The binder covers a surface of strands and loops on an NlpE-like protein from Flavobacteriaceae, where acidic side chains lie among aromatic and aliphatic ones. It is a 91-residue minibinder that starts with one strand paired against a target strand and two helices resting alongside. All structures and effects on binding here are computed, not measured.

Target: MKSKNIIQIVMVAFFMLTLSSFKNIQNAKTITAVFDGAEDYGYNFIFTNDDEDERTITFQNINNDVLKSFDLNSDALIGTKMKVTYTTEILVEEDEDGFEIETEASTITKLEKVK

Starting binder: KKRIVIDQQEFFEIFSLARKAMRLARKTEDKEVRKLLEETIEELIERLEAMIKELEDIPHHDNHFVRYFRKRVKDLLKENKEVLKEMKEEE

Predicted structure:
């Protein structure tokens, strides 16, 4: 009885830890968008949503190997239509009083030109 | 404990629109297009001013995300006001 309950608690704790890990694994997404230039806050792309509205999506980071293949820090690729693969991480900042500000940071992990 | 979520993409979208409007205002010679750009820049100024107030309504203003966005919004507000002034002087 006692060891059976301990095993169940360990399995529940292990399951809880694995669920926390999954929040980052499932965030890889791919969109088609046009590169609109780099700013100090990130890399801007324009995509067309389901309502045919042009919207901007901004990626804060880019994997170094992708940047070596596609130099987004220059103006040369502005206007290029690309297939963008990216992941998103949730960032939380807490002050001494326990007040929390939550934001997101997105990283480009793959780029492909499209015609 | 309360958590406030800042939708950074909404801020970045407004930043992109404000910069595009200013670039177009400097290049466009068509009077009808320039009039539409003036109206667009006026709306962007109102939105940027509202964003500053939204950021000031967040408790604990010493958060580095809040400070960063306040500065970026203020800089763009100043630039858009300067461009609008230049456009009106050309009328």

Each mutant carries replacements in the binder and is compared with the parent, the best design so far.

Q: Does K1R+Q8N+F12D+Y68W damage the interface?

A: Yes, predicted binding suffers greatly, and no reliable pose emerges. In the parent, binder Phe12 packs against target Tyr41 and Thr58. Aspartate trades that ring for a negative charge near an acidic loop, a plausible cause, though the other replacements also alter interface residues.

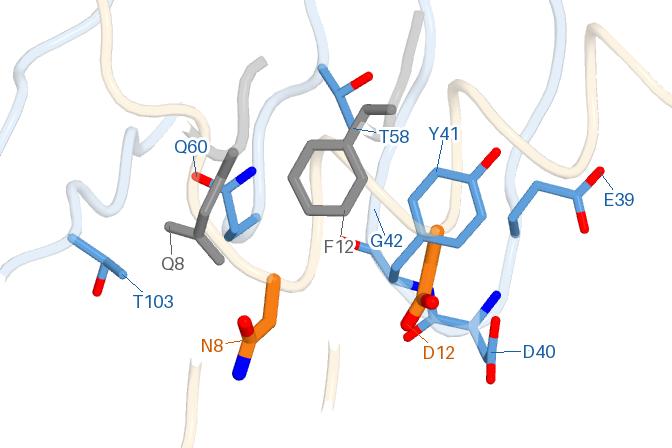
F12D and Q8N near target Tyr41, Thr58 and Thr103, with old side chains gray, new ones orange and target residues blue. Here and below, any dashes link polar atoms that lie close in one sampled model; the text goes by what most predictions agree on, which may be fewer bonds.

Q: Would I4M+F12E+P59K+F65W help or hurt the interaction?

A: Hurt, the prediction says, leaving the pose uncertain. Binder position 12 again turns acidic, while Ile4, against target Phe99 and Ile101, and Phe65, against target Leu91, Glu93 and Thr103, both change shape. No single replacement can be blamed.

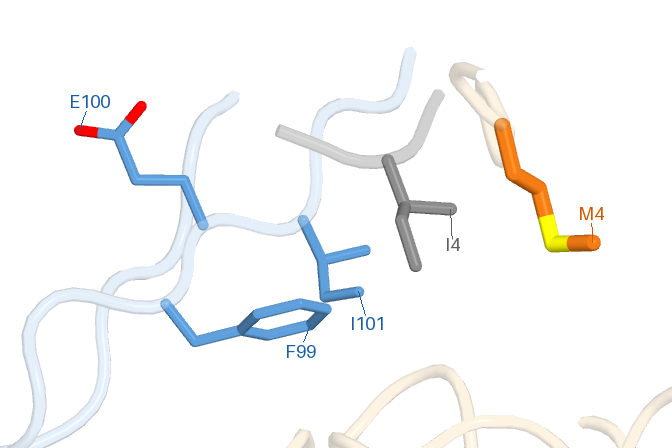
I4M beside target Phe99, Glu100 and Ile101.

Q: Summarise the binding consequence of K20H+Y68E.

A: Predicted binding is essentially unaltered. As the pose shifts, binder His20 hydrogen-bonds to target Asp36 in place of lysine's salt bridge. Binder position 68 loses its packing on target Tyr41, which suggests that contact is dispensable.

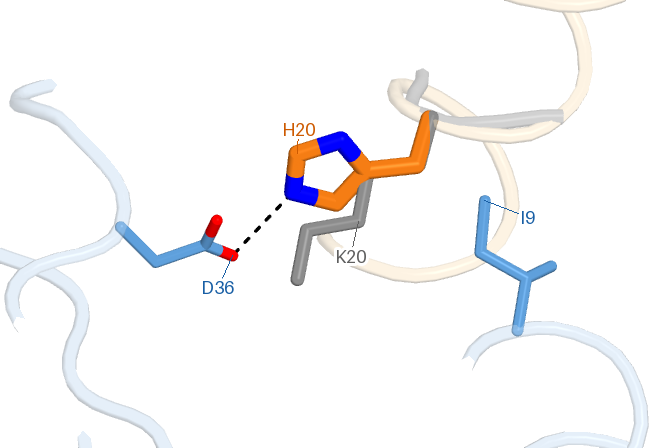
K20H with target Ile9 and Asp36.

Q: Is A25Q+T28V+F65H+R72I predicted to strengthen or weaken binding?

A: Neither; it stays about the same. Binder His65 keeps a ring against target Leu91 and adds a hydrogen bond to target Thr103. Binder Ile72 gives up a salt bridge to target Asp40 but packs on target Tyr41, so gains and losses may cancel. Positions 25 and 28 make no lasting target contact.

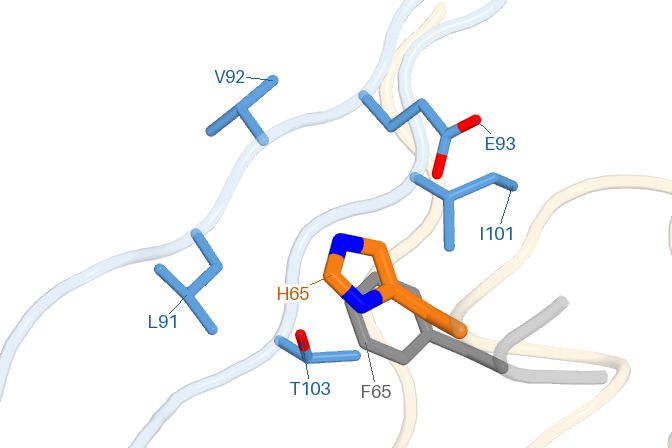
F65H among target Leu91, Glu93, Ile101 and Thr103.

Q: Is H64E+F65I going to bind worse?

A: No, about equally in the model. Binder Glu64 replaces a hydrogen bond to target Glu93 with a nearby like charge, while binder Ile65 packs on target Glu93, Ile101 and Thr103. The pose shifts and binder Val66 reaches target Ile101, perhaps offsetting the repulsion.

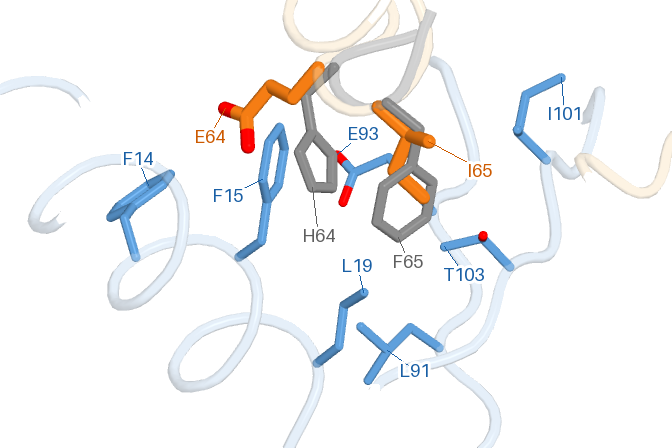
H64E and F65I near target Leu91, Glu93 and Ile101.

Q: Does S16R make the association less stable?

A: No, it is predicted to become more stable, and this mutant becomes the parent. Serine, in the binder's first helix, packed only on target Thr56. In a shifted pose, arginine forms a salt bridge with target Asp36, hydrogen-bonds to target Thr56 and packs on target Asn44 and Ile46. Its length and charge appear to suit a site offering both carboxylate and packing surface.

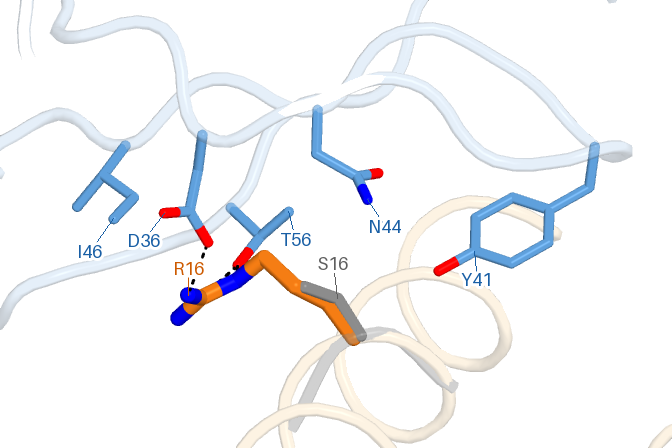
S16R with target Asp36, Asn44, Ile46 and Thr56.

Q: Does K2M+I6M+R19F+R23N harm the interface?

A: Yes, predicted binding falls sharply, with no dependable pose. Binder Arg19 formed salt bridges with target Glu39 and Asp40, and binder Arg23 with that same glutamate; neutral side chains cannot. Binder Lys2 and Ile6 belong to the paired strand, so changing them may also contribute.

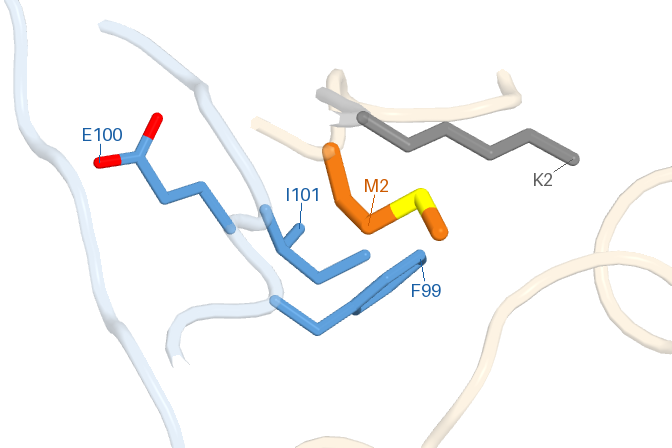
K2M beside target Phe99 and Glu100.

Q: Would Q8S help or hurt?

A: It is predicted to help, and is carried forward. Binder Ser8 keeps the hydrogen bond to the backbone of target Glu104 but loses glutamine's bonds to target Gln60 and Thr103. The contacts alone do not explain the gain; a short side chain may simply cost less to hold still.

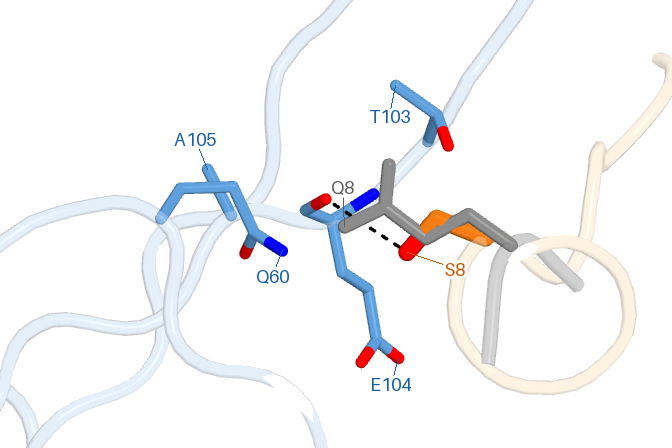
Q8S near target Gln60, Thr103 and Glu104.

Q: What does K1R+E13L+Y68L+F69Y do to binding?

A: Predicted binding is greatly reduced, and the pose is unresolved. Binder Glu13 made a salt bridge with target Arg55 and a hydrogen bond to the backbone of target Thr56, neither available to leucine's side chain. The other replaced residues only grazed the target, making E13L the leading suspect.

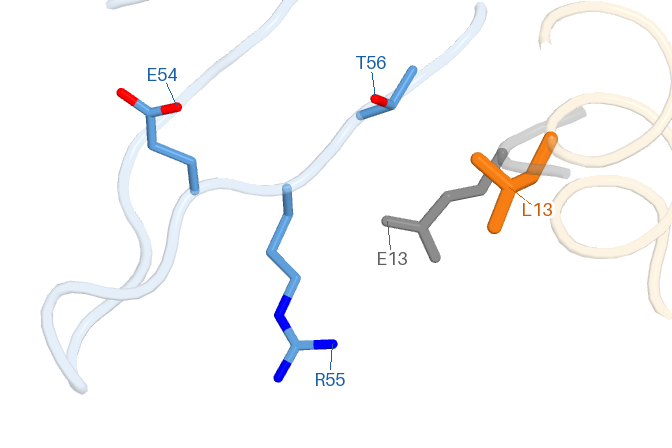
E13L by target Arg55 and Thr56.

Q: Is E13L+H64Y predicted to strengthen or weaken binding?

A: To weaken it greatly. Binder Leu13 loses both polar contacts and merely brushes target Thr56. Binder Tyr64 keeps its backbone hydrogen bond to target Glu93 but loses histidine's side-chain bond. Suspicion of E13L grows, although it is not isolated.

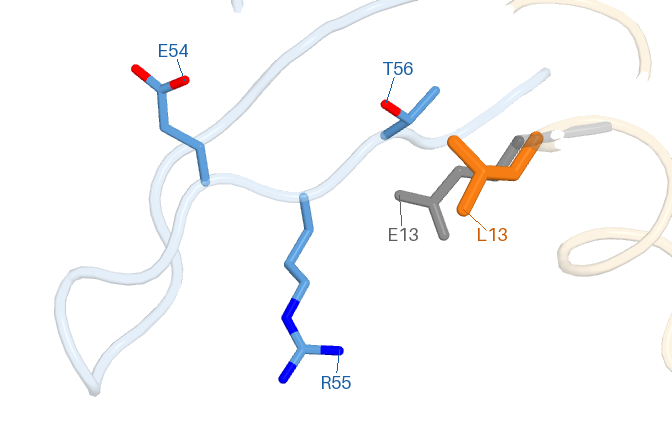
E13L with target Glu54, Arg55 and Thr56.

Q: Will P59E bind the target worse?

A: No, about equally, by prediction. Proline in this binder loop packed on target Phe99, whereas glutamate makes no steady contact. That packing seems to contribute little.

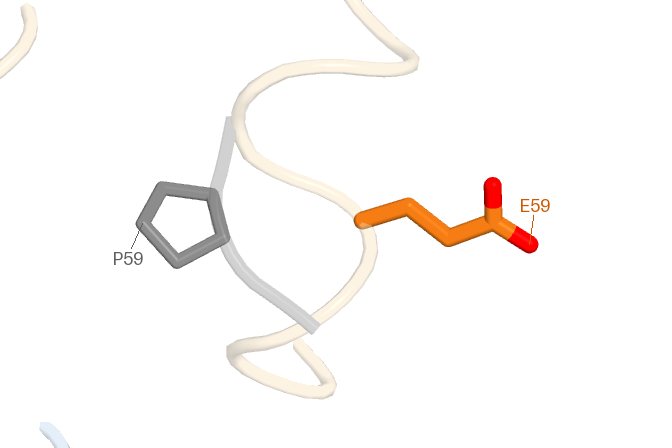
P59E, with no target residue close enough to draw.

Q: Does F12Y+N63S destabilise the association?

A: No, modelled stability rises, and both replacements enter the parent. Binder Tyr12 preserves the ring's packing on target Tyr41, Thr58 and Gln60. Binder Ser63 exchanges asparagine's packing on target Ile101 for a hydrogen bond to target Glu93. Either replacement could supply the gain.

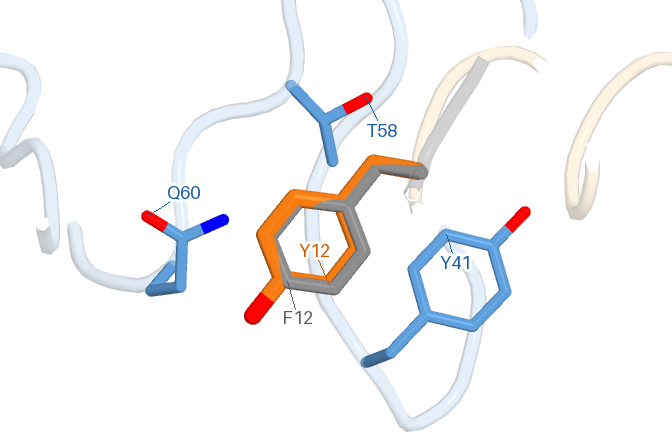
F12Y against target Tyr41, Thr58 and Gln60.

Q: Is Y12V+E13F+F15L+S63P damaging to the interface?

A: Yes, severely in the prediction, which settles on no clear pose. The binder loses the rings of Tyr12 and Phe15 against target Tyr41, the charge facing target Arg55, and the hydroxyl near target Glu93. Any of these could matter.

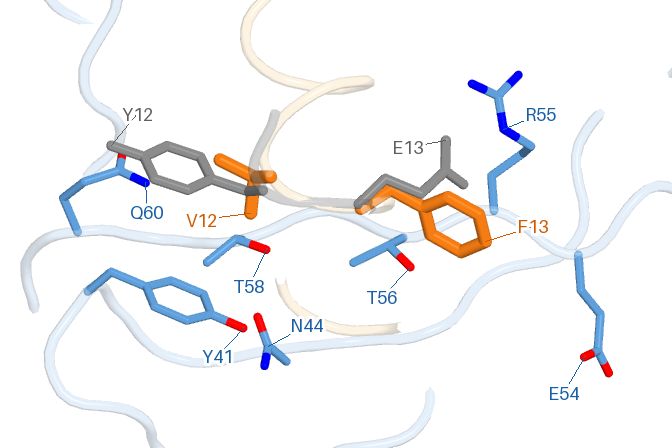
Y12V and E13F near target Tyr41, Arg55 and Thr58.

Q: Would E13R help or hurt the interaction?

A: It is expected to hurt. Binder Arg13 cannot pair with target Arg55 and scarcely reaches target Thr56, while binder Arg16 loses its contacts with target Ile46 and Thr56. Like the leucine and phenylalanine mutants, this suggests that position 13 prefers an acid, even on so acidic a target.

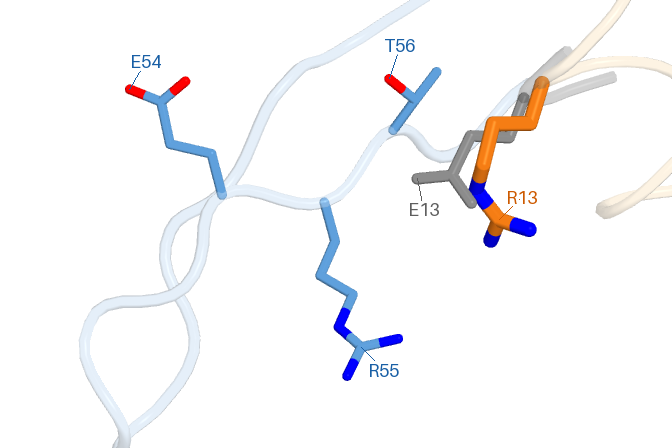
E13R near target Arg55 and Thr56.

Q: Sum up the effect of R3K+F15L+R16Q+R72I on binding.

A: Predicted binding is much reduced. Binder Gln16 makes several hydrogen bonds but lacks arginine's salt bridge to target Asp36. Binder positions 3 and 72 lose salt bridges to target Glu100 and Asp40, respectively, while binder Leu15 still packs on target Tyr41. The combined loss of charge pairing is a likely cause.

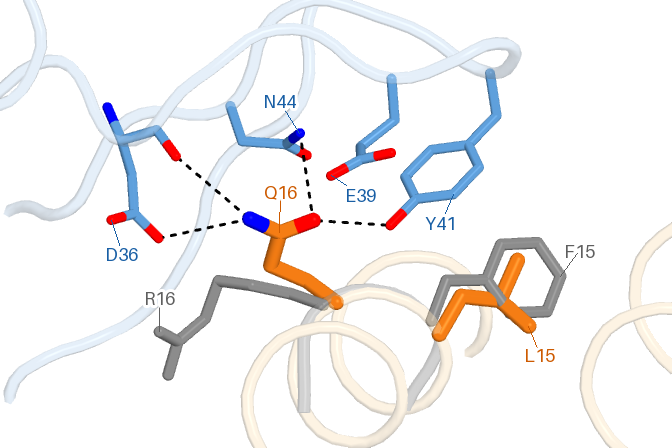
R16Q and F15L with target Asp36, Tyr41 and Asn44.

Q: Is I4V+H60N+R72M+D75K predicted to strengthen or weaken binding?

A: To strengthen it, and all four replacements are kept. Binder Val4 preserves the strand pairing, and binder Asn60 leaves target Asp97 to pack on target Ile101. Binder Met72 stays against target Tyr41, while binder Lys75, replacing an aspartate with no steady contact, takes over the salt bridge to target Asp40. That handover may help, but the credit cannot be divided.

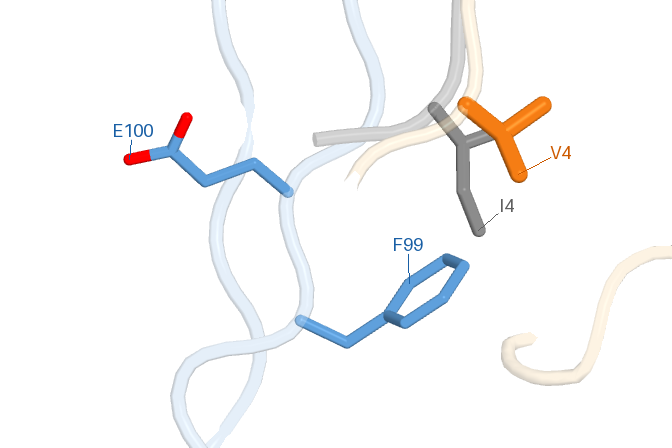
I4V beside target Phe99 and Glu100.

Q: Is H64K going to bind worse?

A: No, predicted binding is about equal. Binder Lys64 loses the side-chain hydrogen bond to target Glu93 but retains the backbone one, suggesting that histidine is not essential here.

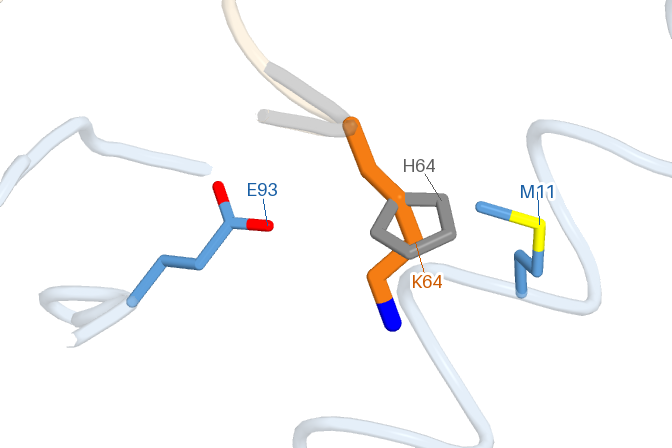
H64K near target Met11 and Glu93.

Q: Does V66A make the association less stable?

A: Yes, computed stability falls. Both valine and alanine only skim target Ile101, but contacts vanish elsewhere: binder Val4 with target Phe99, binder Ile58 with target Ile101, and binder Ser63 with target Glu93. Valine may therefore support the binder's own shape.

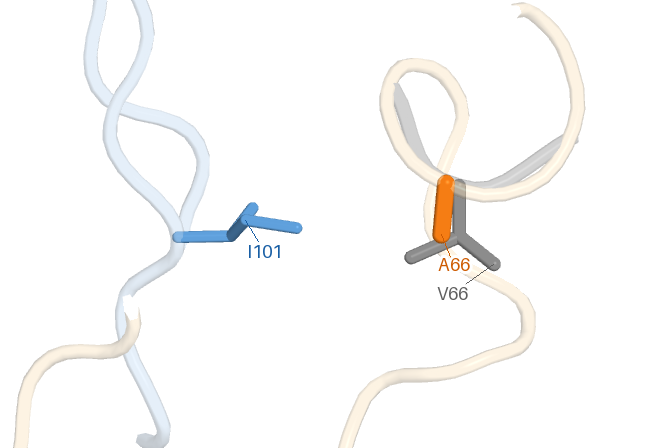
V66A near target Ile101.

The best design carries I4V+Q8S+F12Y+S16R+H60N+N63S+R72M+D75K and is predicted to bind far better than the starting one.

Final binder: KKRVVIDSQEFYEIFRLARKAMRLARKTEDKEVRKLLEETIEELIERLEAMIKELEDIPNHDSHFVRYFRKMVKKLLKENKEVLKEMKEEE

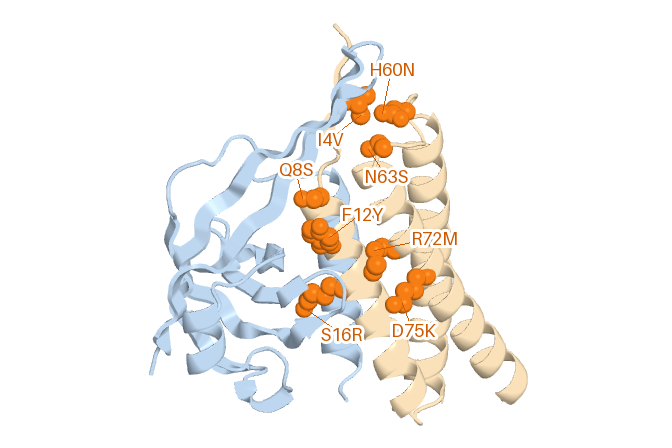
The final complex, with the target pale blue, the binder pale orange and side chains that differ from the start as orange spheres.

The predictions favor a binder whose first strand pairs with the backbone of target Glu100 and Glu102, with hydrophobic Val4 and Ile6 against target Phe99 and Ile101. Along the binder's first helix, they favor a small serine at 8, an aromatic ring at 12 against target Tyr41, glutamate at 13 near target Arg55 and Thr56, and arginine at 16 reaching target Asp36. Positive charges at binder positions 19, 23 and 75 complement target Glu39 and Asp40, and binder Ser63 offers a hydrogen bond to target Glu93, though none is tested alone. Binder positions 20, 59, 64 and 65 tolerate some variety. The predictions argue against reversing the charge at 13 or shrinking Val66 and, less directly, against an acid at 12, a hydrophobic residue at 13, or removing several positive charges from the face that meets the target's acids.